# Mutating a minibinder against a Geodermatophilaceae acetyltransferase

The target was an acetyltransferase from Geodermatophilaceae, possibly a single domain of it.

Target sequence: MEITVVDVPERGRFEIRDGERVVGLASYHVHEGVMTLPHTEIDPTMGGRGLGTQLVATVLTAARERGLHVLPYCSFIRKYLVDHPEQLDLVADADRPTFGLAPAHS

Starting binder sequence: GFKEKAKKIFEKLEKALDEDNKKAFVDALDELNDVFFKYYIENGGKIKNPDDYFKELTRLFILAALEQRGDKNVTKETVREQIKEFYKLAMQ

All structures and binding effects described here were computed, and none was measured.

## Design 1: A to W at position 65

Binder A65, in helix 3, lay against target T36 and Y73 and made a backbone hydrogen bond to Y73. Tryptophan here was expected to lower affinity greatly. No reliable complex emerged, probably because the indole could not fit where the backbone approached so closely. The starting binder remained the parent sequence.

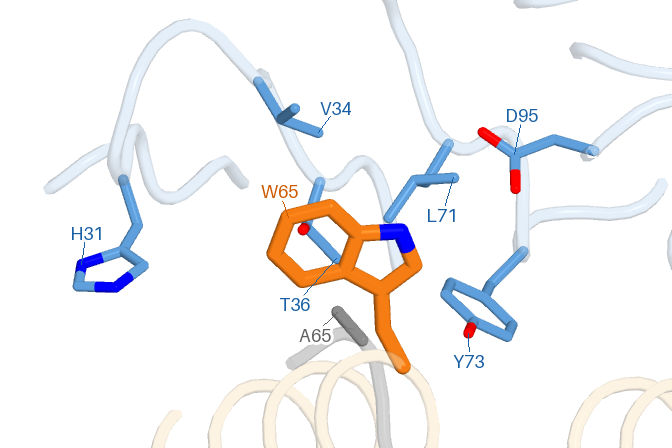
A to W at position 65, with the old side chain gray, the new one orange and target residues, including T36 and Y73, blue. Throughout, dashed lines are the polar contacts of just the one model drawn; only those that persist from model to model count as bonds in the text.

## Design 2: D to T at position 27

Binder D27, in helix 2, formed a salt bridge with target R78. The mutation left the predicted hold looser than that of the parent sequence and was dropped. The binding mode became uncertain, and neutral threonine presumably could not replace the charge pair.

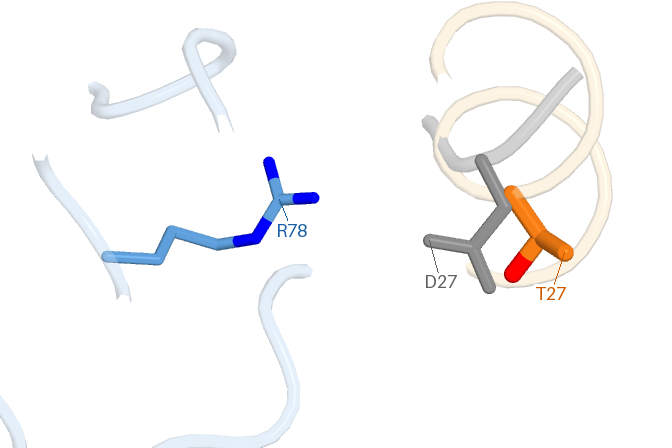
D to T at position 27, with target R78.

## Design 3: R to S at position 69, D to I at position 71

Binder R69, in helix 3, rested on target L71 and paired with target D95, while binder D71, in a loop, sat near the like-charged target E32. On this prediction, the mutations would make binding weaker, and neither was kept. The binder could not be placed reliably. Losing the salt bridge may have outweighed any relief from repulsion.

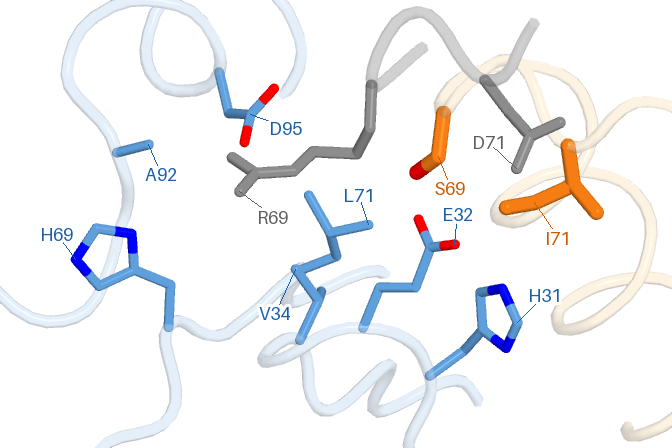
R to S at position 69 and D to I at position 71, with target residues including E32, L71 and D95.

## Design 4: L to H at position 66

Binder L66, in helix 3, leaned against target H31. Predicted affinity after the mutation was sharply reduced, and leucine stayed. No dependable arrangement was found, but the contact may suit a flexible aliphatic group better than a polar ring.

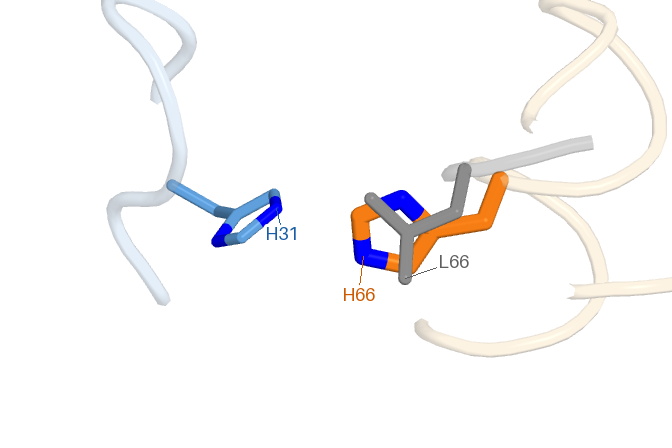
L to H at position 66, with target H31.

## Design 5: D to K at position 34, F to S at position 37

In binder helix 2, D34 had no lasting partner and F37 lay against target H39. Together the mutations were expected to raise affinity greatly, and this design became the parent sequence. K34 hydrogen-bonded to target S75, while S37 only grazed H39. The new bond, the removal of a bulky ring, or both may have helped.

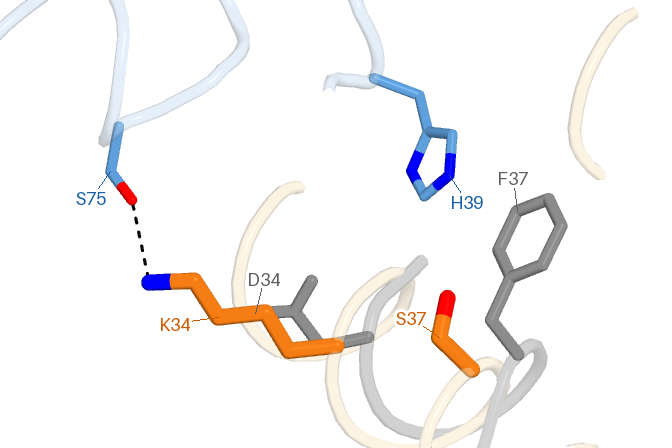
D to K at position 34 and F to S at position 37, with target H39 and S75.

## Design 6: Q to F at position 68

Binder Q68, in helix 3, hydrogen-bonded to target Y73 and D95 and touched T98 and F99. Phenylalanine left the modelled hold much looser and was discarded. No convincing complex formed, plausibly because this large ring lacks hydrogen-bonding groups.

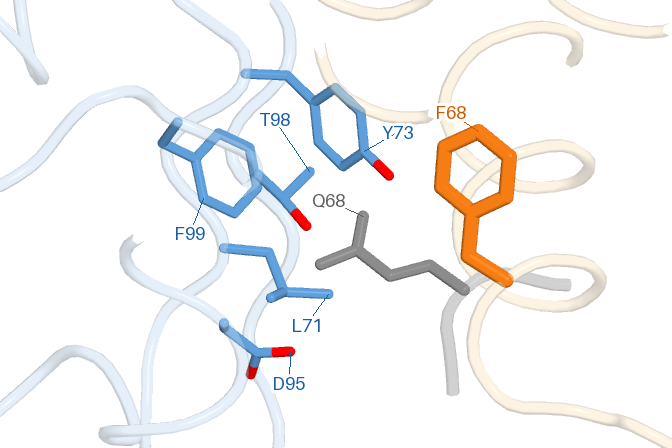
Q to F at position 68, with target L71, Y73, D95, T98 and F99.

## Design 7: V to Q at position 26

Binder V26, in helix 2, nestled against target Y73 and F99. Glutamine was predicted to make binding far weaker, so valine stayed. The binder's placement became unreliable, suggesting that a longer, polar side chain did not suit this aromatic patch.

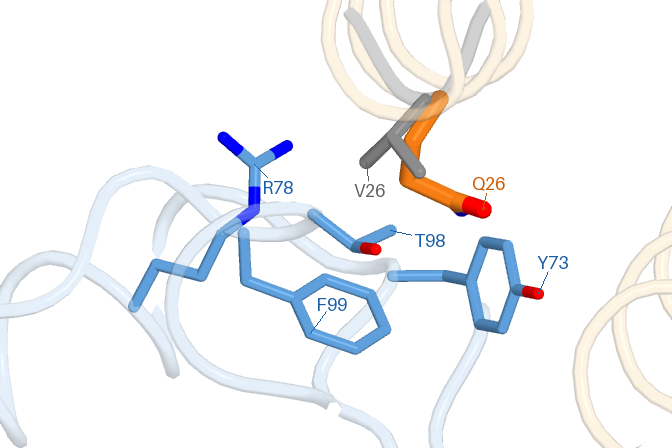
V to Q at position 26, laid onto the parent's pose, with target Y73, R78, T98 and F99.

## Design 8: V to L at position 26, F to E at position 61

Binder V26 touched target Y73 and F99, and binder F61, in helix 3, covered target P38 and Y73. Computed affinity after these mutations was greatly reduced, and both were dropped. No trustworthy pose resulted. A carboxylate against nonpolar rings was probably costly, although leucine may also have crowded its site.

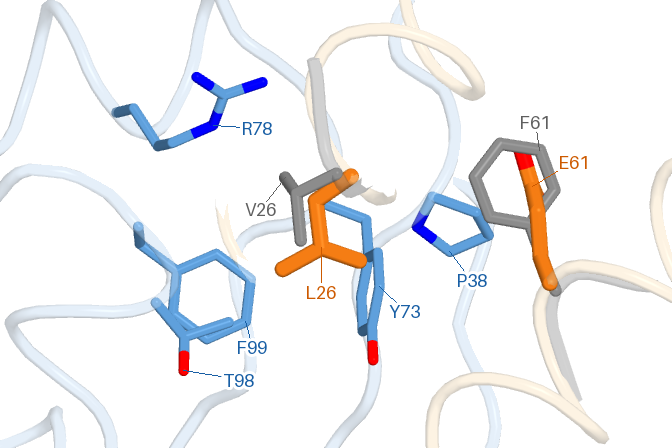
V to L at position 26 and F to E at position 61, laid onto the parent's pose, with target residues including P38, Y73 and F99.

## Design 9: K to R at position 23, R to F at position 69

Binder K23, in helix 2, lay along target T98, F99 and G100, near the like-charged R78. Binder R69 engaged target L71 and D95. The mutations were expected to lower affinity greatly and were not retained.

R23 only brushed the target. F69 touched target L71, Y73, D95, T98 and F99 but could form no salt bridge. Target R78 switched from binder D27 to D30, and binder K34 lost its hydrogen bond. Broader packing apparently could not compensate for these disruptions.

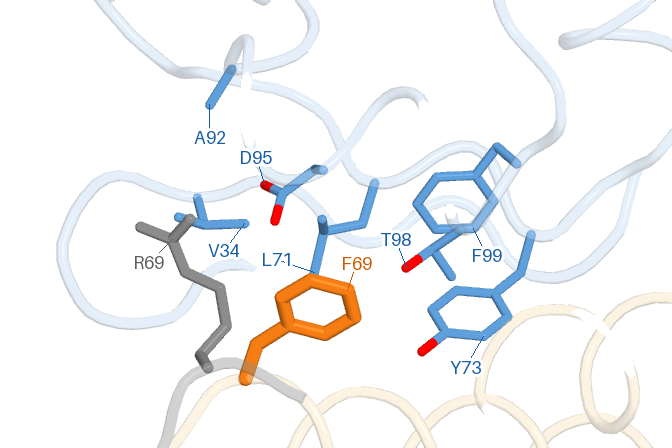
R to F at position 69, with target residues including L71, Y73 and D95.

## Design 10: K to R at position 23, T to D at position 58

Binder K23 spanned target T98 to G100, while binder T58, in helix 3, scarcely reached target H29. The mutations left the predicted hold much looser, and the parent sequence stood.

Binder D58 and D71 gained hydrogen bonds to target S27 and H31, respectively. However, R23 kept only G100, and binder D27 and K34 lost their partners. The losses along helix 2 probably outweighed the gains.

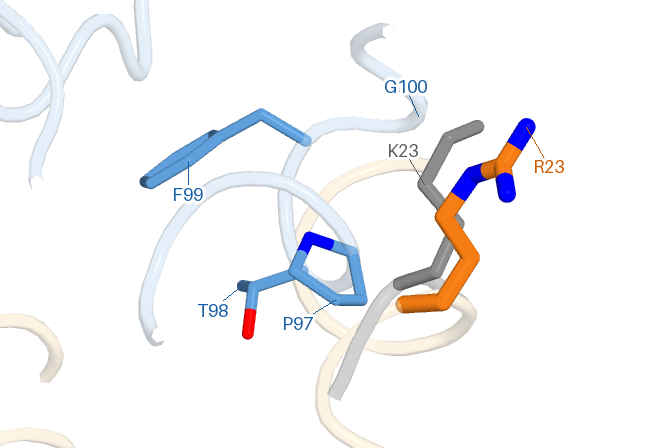
K to R at position 23, with target P97, T98, F99 and G100.

## Design 11: S to A at position 37, L to Y at position 66

Binder S37 skimmed target H39, and binder L66 rested on target H31. On this prediction, the mutations would make binding far weaker, and neither was carried forward.

A37 made no steady contact, while Y66 touched H31 and hydrogen-bonded to target H29. Elsewhere, binder K23 left target F99 and binder Q68 left target T98. The larger ring may have shifted the binder, but the contacts did not clearly explain so large a loss.

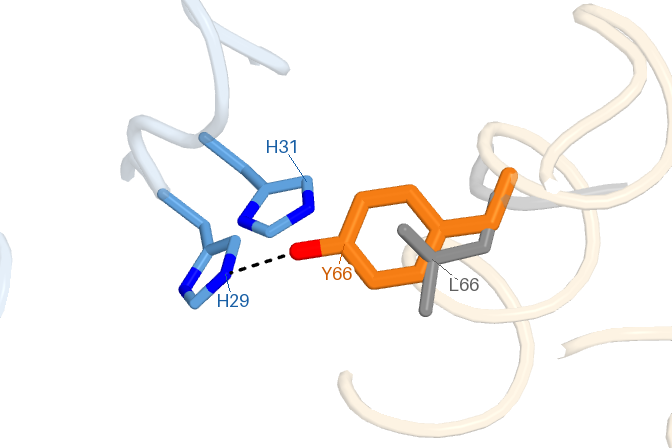
L to Y at position 66, with target H29 and H31.

## Design 12: D to Y at position 30, F to Y at position 61

Binder D30, in helix 2, hydrogen-bonded to target S75, including its backbone, and binder F61 lay over target P38 and Y73. Predicted affinity with both tyrosines was sharply reduced, and they were discarded. The complex could not be modelled with confidence. A ring may have disrupted the bonds to S75, or the added hydroxyl at position 61 may have fitted poorly.

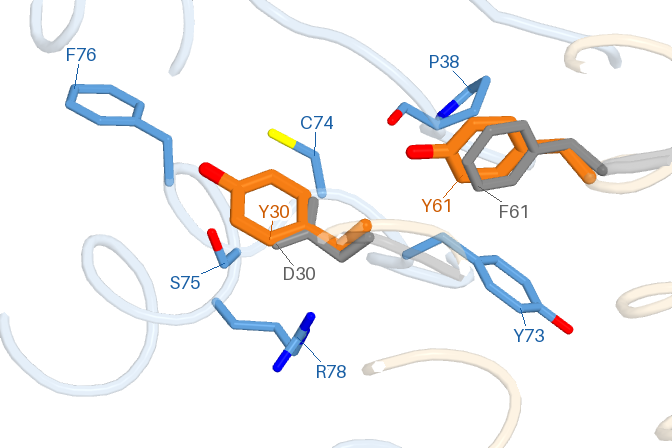
D to Y at position 30 and F to Y at position 61, laid onto the parent's pose, with target residues including P38, Y73 and S75.

## Design 13: F to L at position 25, K to D at position 34

In binder helix 2, F25 had no steady target contact and K34 bonded to target S75. The mutations were expected to lower affinity greatly, so the parent sequence stood.

Neither new residue engaged the target, and target R78 again moved from binder D27 to D30. This was consistent with a useful role for K34, although replacing F25 might also have disturbed the binder's fold.

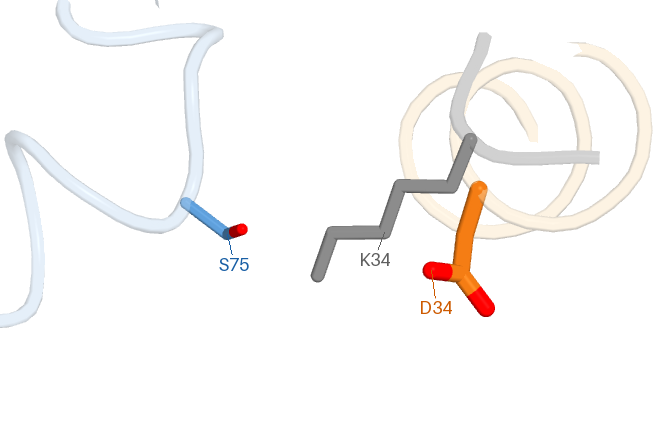
K to D at position 34, with target S75.

## Design 14: T to D at position 78

Binder T78, in helix 4, lay away from the target. Aspartate left the predicted hold tighter and entered the parent sequence. It made no target contact either. Binder K23 no longer sat near target R78, and binder Q68 lost touch with target T98, but these changes did not clearly explain the gain.

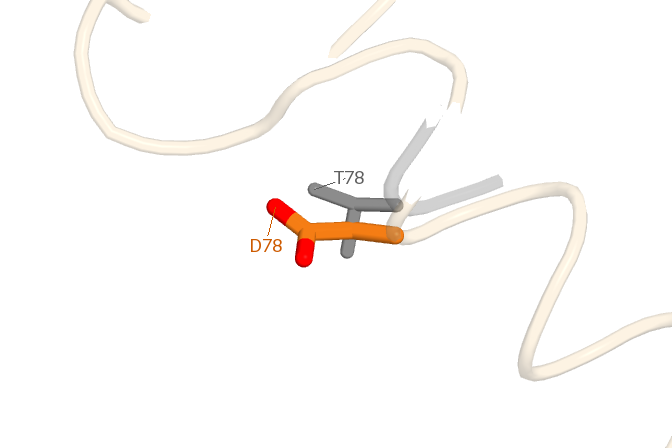
T to D at position 78, with no target residue near enough to draw.

## Design 15: K to E at position 23, D to T at position 30

Binder K23 ran along target T98 to G100, and binder D30 clasped target S75. The mutations were predicted to make binding far weaker and were dropped.

E23 kept only T98, and T30 bonded to target R78 instead of S75. Binder D27 and K34 also lost their partners, suggesting that these polar contacts depended on one another.

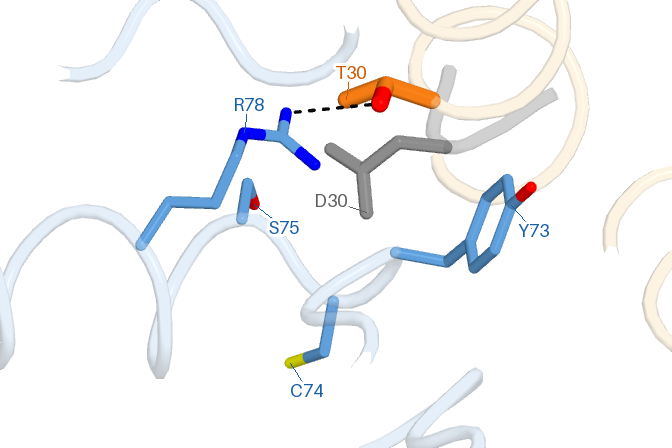
D to T at position 30, with target Y73, C74, S75 and R78.

## Design 16: K to L at position 23, I to K at position 41

Binder K23 covered target T98 to G100, while binder I41, farther along helix 2, hardly met target E41. Computed affinity after the mutations was improved, and both joined the parent sequence.

L23 kept the same packing, suggesting that this site needed only lysine's hydrocarbon portion. Binder K41 formed a salt bridge with target E41. Either mutation, or both, could account for the gain.

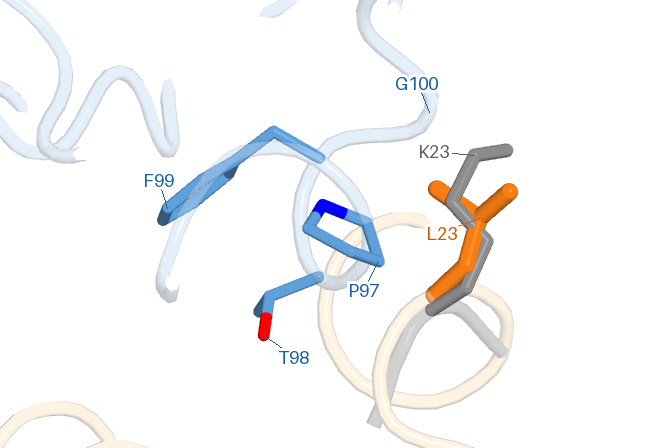
K to L at position 23, with target P97, T98, F99 and G100.

## Design 17: Q to H at position 68

In this parent sequence, binder Q68 hydrogen-bonded to target Y73. Histidine was expected to leave affinity roughly intact, and glutamine was retained. H68 preserved the bond and lay against target Y73 and T98. Set beside the phenylalanine result, this suggested that a ring was acceptable if it was smaller and could hydrogen-bond.

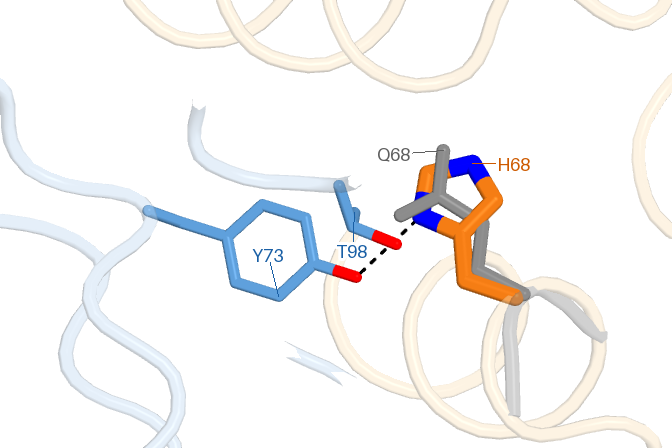
Q to H at position 68, with target Y73 and T98.

## The final binder

Design 16 was the best overall, with a confidently modelled interface and far better predicted binding than the starting binder. It carried K to L at position 23, D to K at position 34, F to S at position 37, I to K at position 41 and T to D at position 78.

Final sequence: GFKEKAKKIFEKLEKALDEDNKLAFVDALDELNKVFSKYYKENGGKIKNPDDYFKELTRLFILAALEQRGDKNVTKEDVREQIKEFYKLAMQ

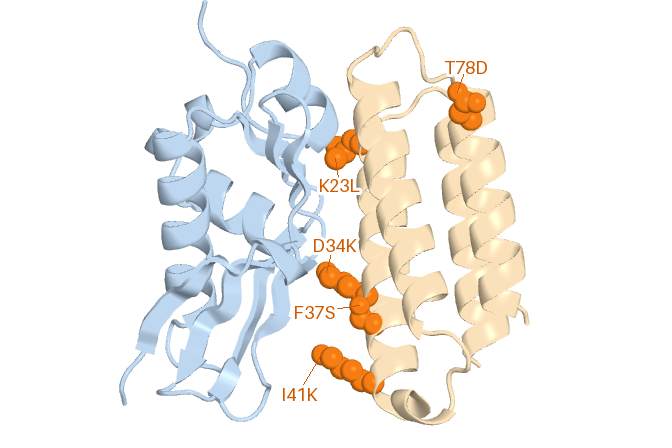
The final complex, with the target pale blue, the binder pale orange and side chains that differ from the start as orange spheres.

## What the predictions favored

The predictions favored nonpolar packing around target Y73 and F99, supplied by binder L23, V26, F61 and a small A65. Around this patch they favored a polar rim: aspartates at binder positions 27 and 30 for target R78 and S75, glutamine or histidine at 68 for target Y73, and arginine at 69 for target D95. Lysines at 34 and 41, facing target S75 and E41, were favored too, though they were introduced only alongside S37 and L23, respectively. Aspartate at 78 helped for unclear reasons.

Single mutations argued against bulk at binder position 65, a longer polar residue at 26, loss of the acid at 27, histidine at 66 and phenylalanine at 68. Paired mutations cautioned, less specifically, against arginine or glutamate at 23, tyrosine at 66, and replacing D30, F61 or R69. New contacts generally failed to improve predicted binding when the established bonds to target S75 and R78 were disturbed.